User: The target is a glutaredoxin family protein from a Chloroflexia bacterium.

Target sequence: MPNMQSKPILYTQADCAESAKVRSWLTDHGIDFTERDASADVEAAQTLAATGTFATPLLVTEKTKVLGFRPEALEVALQLSG

Starting nanobody, numbered sequentially along the chain: QVQLVESGGGLVQAGGSLKVSCAASGRTSSGLDMAWFRQAPGKEREFVSGIFRSGMIVYADSVKGRFTISRDNTKNTVSLQMDSLKPEDTAVYYCAAIYYDDDDEDSYRIKEYWGQGTQVTVSS

Reply: All structures and outcomes here are computed, and none is measured by experiment.

User: The first round is T28P+D102E, in the binder's CDR1 and CDR3. Neither original residue has a steady target contact. Does this weaken binding?

Reply: No, predicted binding is stronger, and both mutations carry forward. P28 makes no steady contact, and E102 only grazes target A17. Binder R45 gains a hydrogen bond to the backbone of target G52, while binder Y100 leaves target E18. These contacts don't clearly explain the gain, and neither mutation can be credited alone.

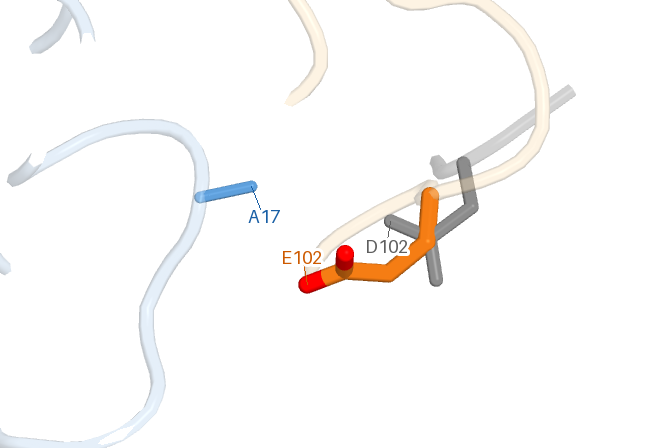
D102E beside target A17, with the old side chain gray, the new one orange and target residues blue. In every panel, a dashed line is a polar contact in that particular model; some don't hold up in repeat predictions, and the text doesn't count them.

User: Binder S54, in CDR2, has no steady contact either. What is the expected effect of S54N?

Reply: It is expected to enhance binding and joins the best design so far. N54 hydrogen bonds to the backbone of target S39, probably because its amide reaches farther than serine's hydroxyl. Binder M56 also picks up target D41, though the R45 bond and binder F52's contact with target Q13 disappear.

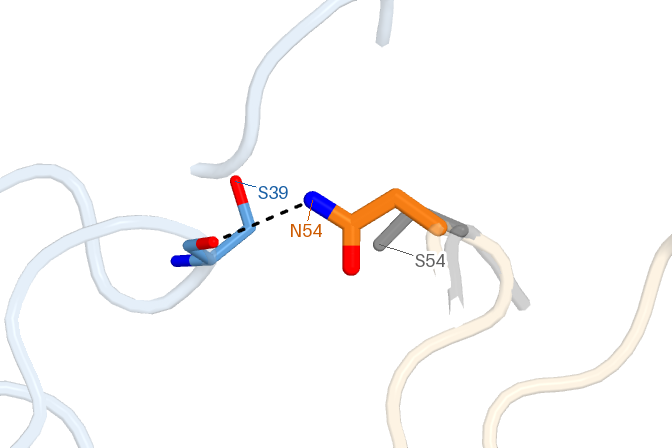
S54N with target S39.

User: In CDR2, F52 packs against target A38, S39, A45 and F54, and V58 against target A45 and F54. Should F52L+V58W improve the binder?

Reply: No, expect a large decline, so both are dropped. The variant has no reliably predicted binding position. Leucine may underfill the site or tryptophan may crowd it, but their effects can't be separated.

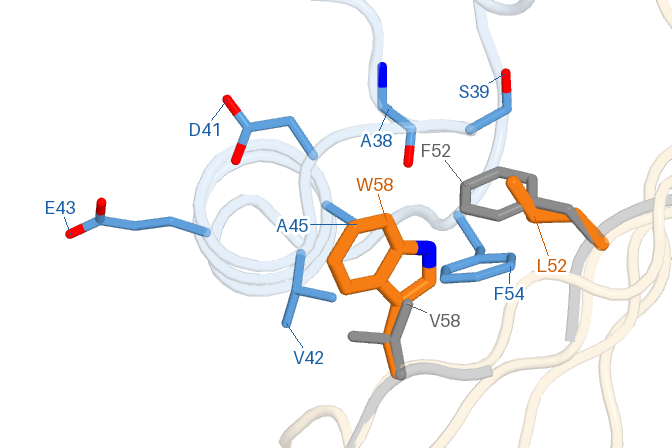
F52L+V58W laid onto the earlier design's pose, with target A38, S39, V42, A45 and F54.

User: M56, also in CDR2, lies against target S39, A40, D41 and V42. Does M56F make a weaker binder?

Reply: Not weaker; the prediction is stronger, and F56 enters the best design so far. It keeps all four contacts and adds target A38, although binder V58 loses target F54. A broad, rigid ring probably covers this stretch better than flexible methionine.

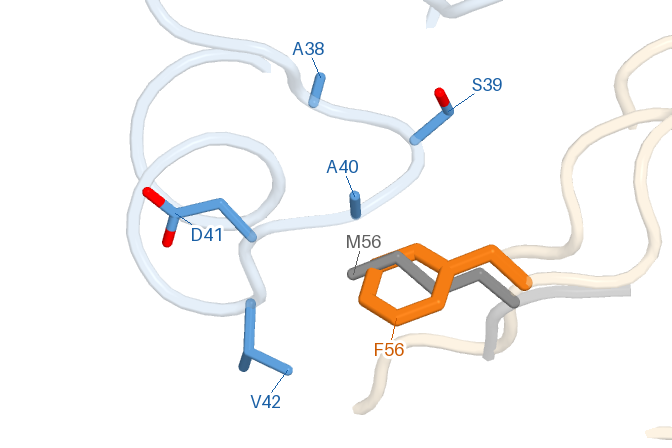
M56F with target A38 through V42.

User: What is expected from F56G, which removes that ring from target A38 through V42?

Reply: Predicted binding falls sharply, so F56 stays. Glycine merely brushes target S39, and binder N54 loses its backbone hydrogen bond there. The ring likely both supplies packing and steadies its neighbor.

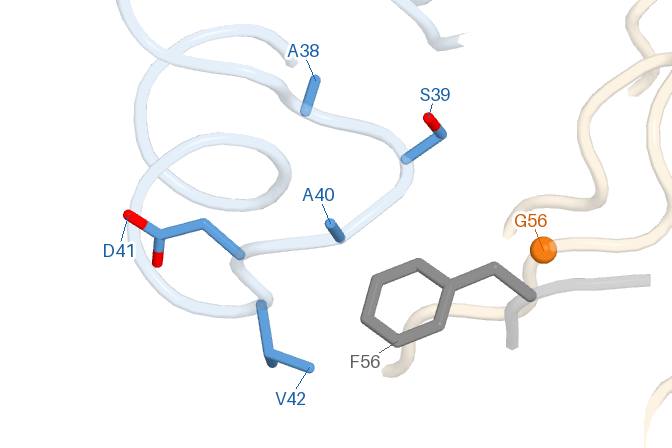
F56G with target A38 through V42.

User: I110, in CDR3, rests on target L67. Should we expect I110L to help?

Reply: No, expect no meaningful change, and I110 remains. Leucine keeps target L67 and adds target A55. This nonpolar patch seems to accept either shape.

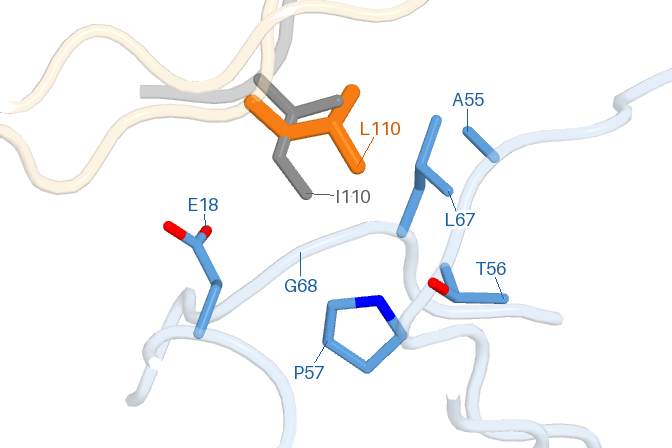
I110L with target A55, P57, L67 and G68.

User: Does F52Y weaken binding? It adds a hydroxyl to the ring contacting target A38, S39, A45 and F54.

Reply: Not weaker, just equivalent in the prediction, so F52 is retained. Tyrosine trades target A45 for Q13 and hydrogen bonds to the backbone of target F54. Binder V58 regains target F54, and binder I110 reaches target P57. The cost of burying a polar group may offset these additions.

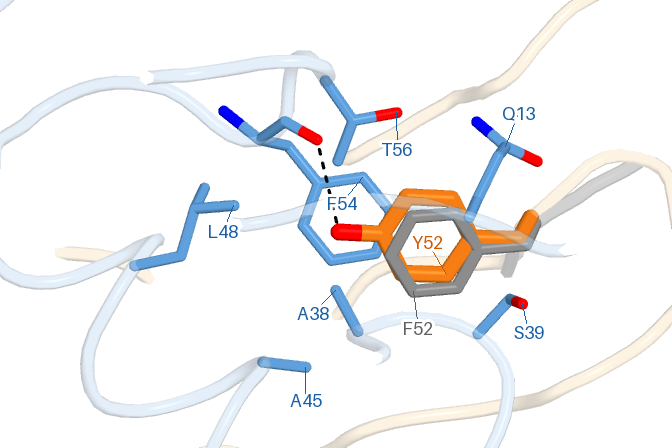
F52Y with target Q13, A38, S39, A45 and F54.

User: What is the expected effect of F56L+E102D? F56 spans target A38 through V42, while E102 in CDR3 has no steady partner.

Reply: It is expected to diminish binding, and neither mutation is kept. Leucine loses target A38 and D41, and D102 also lacks a partner. New contacts from binder D33 to target F54 and binder V58 to target Q46 don't compensate. Reduced coverage at 56 is the likelier cause, though this pair doesn't isolate it.

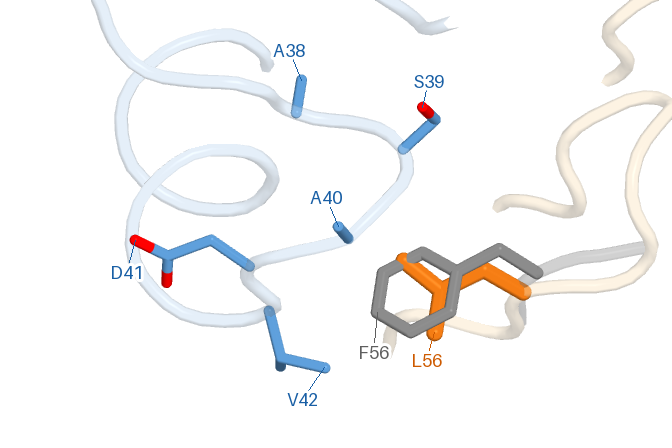
F56L with target A38 through V42.

User: S107, in CDR3, only skims target F69. If we introduce S107E, should the binder improve?

Reply: No, predicted binding is about the same, and S107 stays. Glutamate lightly touches target E18 and F69, apparently too peripherally to matter. Binder Y100 loses some hydrogen bonding to target Q13 and T56, and its packing on T56, with no evident penalty.

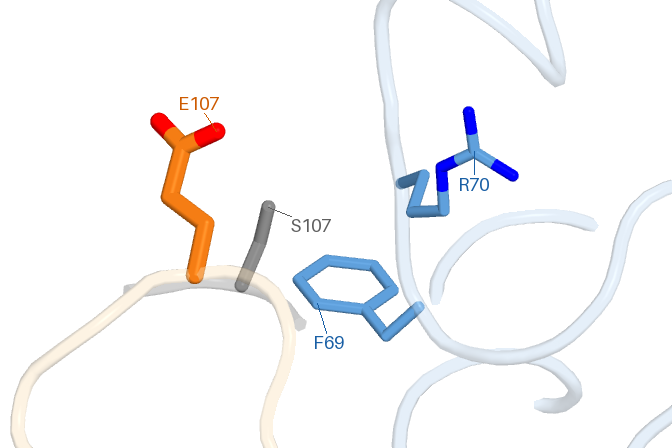
S107E with target F69 and R70.

User: In CDR3, Y108 lies against target R70 and E112 hydrogen bonds to target T53. Is Y108T+E112V a weaker binder?

Reply: Yes, it is predicted to be weaker and is set aside. T108 contacts target E18, hydrogen bonds to target K21 and pairs backbones with target F69. Binder R109 also moves away from the like charge of target K21. However, V112 only grazes target T53 and A55, and its side chain cannot hydrogen bond. That loss may outweigh the gains, but both positions change together.

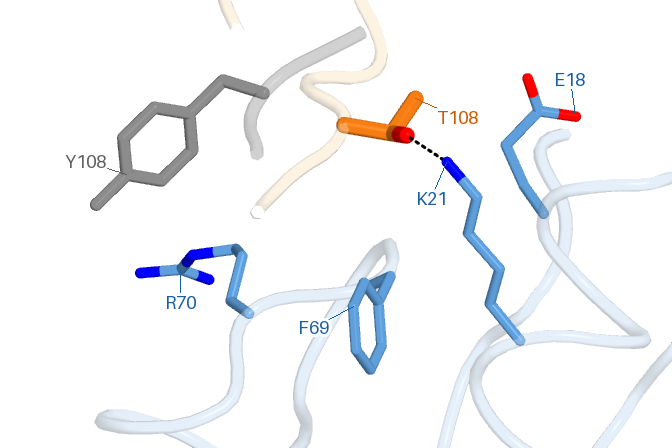
Y108T with target E18, K21, F69 and R70.

User: What is expected of Y108T+R109G? Y108 contacts target R70, and its CDR3 neighbor R109 sits near the similarly positive target K21.

Reply: It is expected to have no real effect, so neither carries forward. T108 packs against target G68 and R70, and G109 has no steady contact. Removing the like charge brings no net benefit here, perhaps because the repulsion is mild.

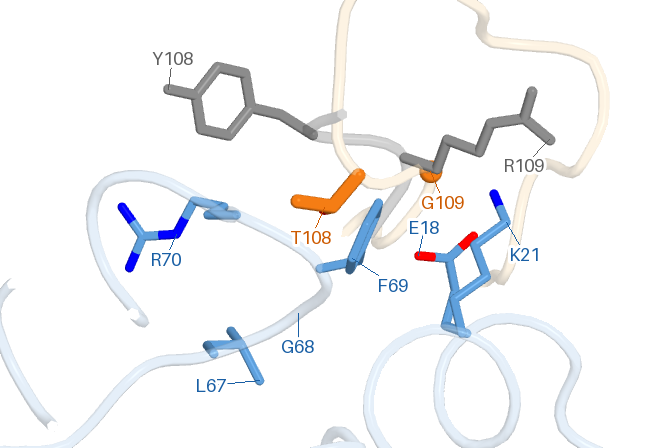
Y108T+R109G with target K21, G68, F69 and R70.

User: Should Y108T alone, replacing the ring beside target R70, improve the binder?

Reply: No, expect little difference, and Y108 remains. Threonine has no steady contact here, so the ring appears dispensable. This points to E112V as the likely cause of the earlier pair's decline.

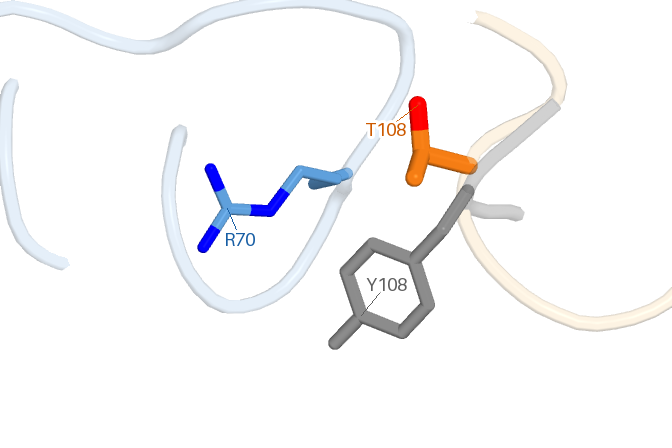
Y108T with target R70.

User: V58 in CDR2 sits against A45, in a target helix. Does V58Y weaken binding?

Reply: Yes, the modelled binding is weaker, so V58 stays. Tyrosine still contacts target A45, but the binder's framework contacts shift: F47 loses target F54, and F37 moves from target G52 and T53 onto F54. The larger side chain probably disturbs how the target loop sits, consistent with the decline of the variant containing V58W.

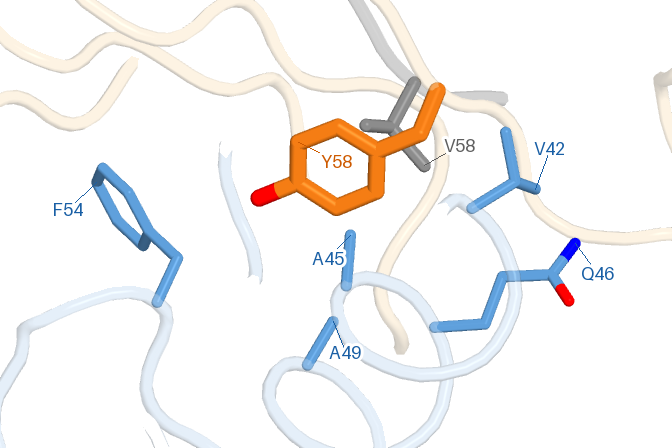
V58Y with target V42, A45, Q46, A49 and F54.

User: What is the expected effect of F52A, trimming the CDR2 ring that meets target A38, S39, A45 and F54?

Reply: It is expected to diminish binding greatly, and F52 is kept. Alanine makes only glancing contact with target Q13, S39 and F54, and binder Y108 loses target R70. Since tyrosine is tolerated, the site seems to need a ring's bulk.

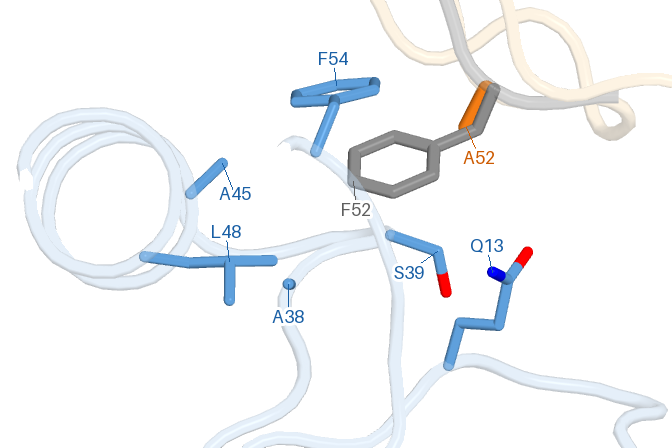
F52A with target Q13, A38, S39, A45 and F54.

User: Should F56L by itself improve on the ring covering target A38 through V42?

Reply: No, expect a decline, so F56 remains. Leucine holds only target S39 and A40, and this mutation could account for the F56L+E102D result alone. With methionine and glycine also trailing phenylalanine, broad coverage appears to be what counts.

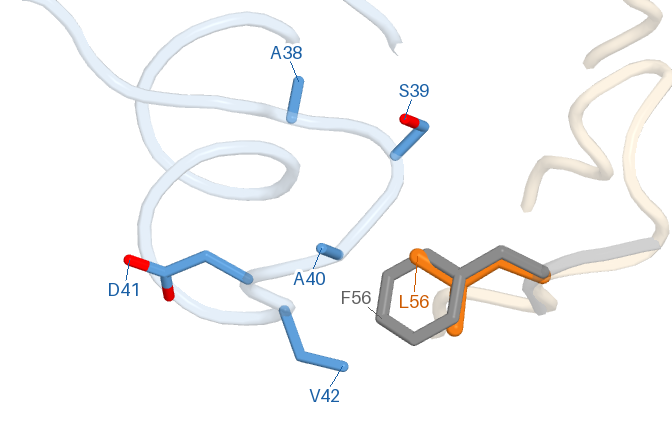
F56L with target A38 through V42.

User: G50, in CDR2, is in faint contact with target F54. Does G50S make a weaker binder?

Reply: Yes, much weaker in the prediction, and G50 is retained. Serine has no steady target contact. Target F54 leaves binder F47 for binder D33, F37 and A96, while F37 loses target G52 and T53. Glycine probably leaves room for the target's ring that even a small side chain takes away.

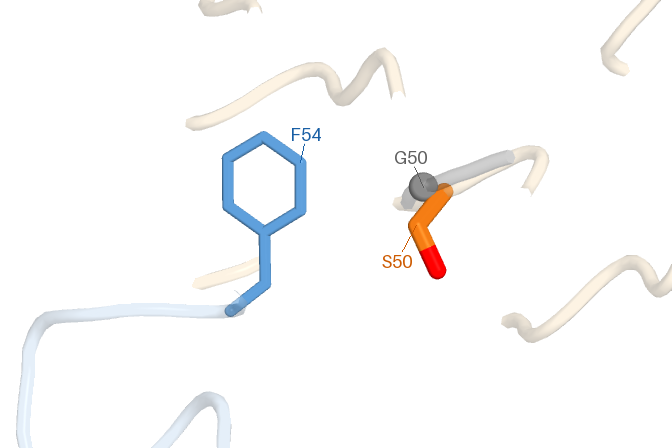
G50S with target F54.

User: What is expected from S107E+Y108T in CDR3, where S107 brushes target F69 and Y108 rests on target R70?

Reply: No appreciable effect is expected, and neither is adopted. Neither new residue has a steady contact, while binder Y100 gains target E18 and loses its hydrogen bond to target Q13. As with the single mutations, this edge seems tolerant.

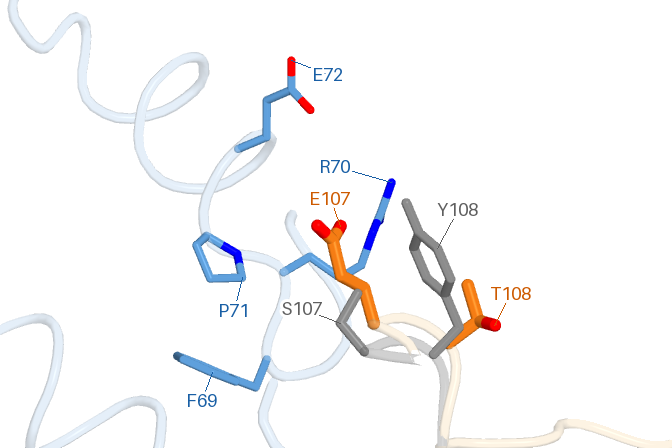
S107E+Y108T with target F69, R70, P71 and E72.

User: Which design is best overall?

Reply: The one carrying T28P+S54N+M56F+D102E. It has a confidently modelled interface and is predicted to bind far better than the starting nanobody.

Final sequence: QVQLVESGGGLVQAGGSLKVSCAASGRPSSGLDMAWFRQAPGKEREFVSGIFRNGFIVYADSVKGRFTISRDNTKNTVSLQMDSLKPEDTAVYYCAAIYYDEDDEDSYRIKEYWGQGTQVTVSS

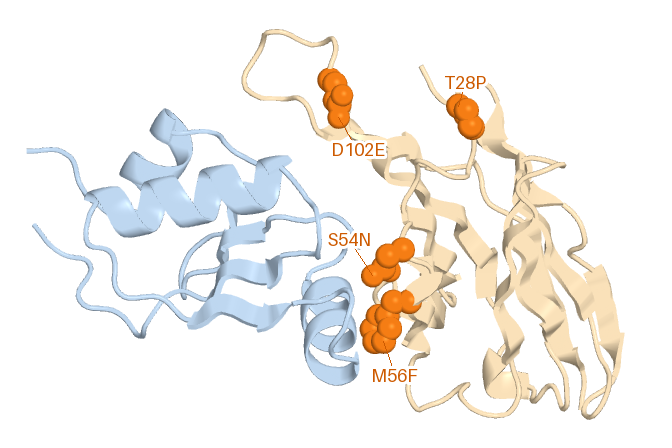
The final complex, with the target pale blue, the binder pale orange and side chains that differ from the start as orange spheres.

User: What does this target want from a binder?

Reply: The predictions favor aromatic packing in CDR2: phenylalanine at 56 across target A38 through V42, and phenylalanine or tyrosine at 52 beside target F54. Asparagine at binder position 54 adds a hydrogen bond to the backbone of target S39.

They also favor room for target F54, which lies among binder A35, F47, F52 and I98. That means glycine at 50 and a compact residue such as valine at 58.

E112's hydrogen bond to target T53 looks worth preserving, though it is never changed alone. Binder D33, R53 and Y100 hydrogen bond to target Q13, but their importance is untested. Positions 107 through 110 tolerate the substitutions tried without a predicted gain. The changes to avoid are shrinking the rings at 52 and 56 and adding bulk at 50 or 58.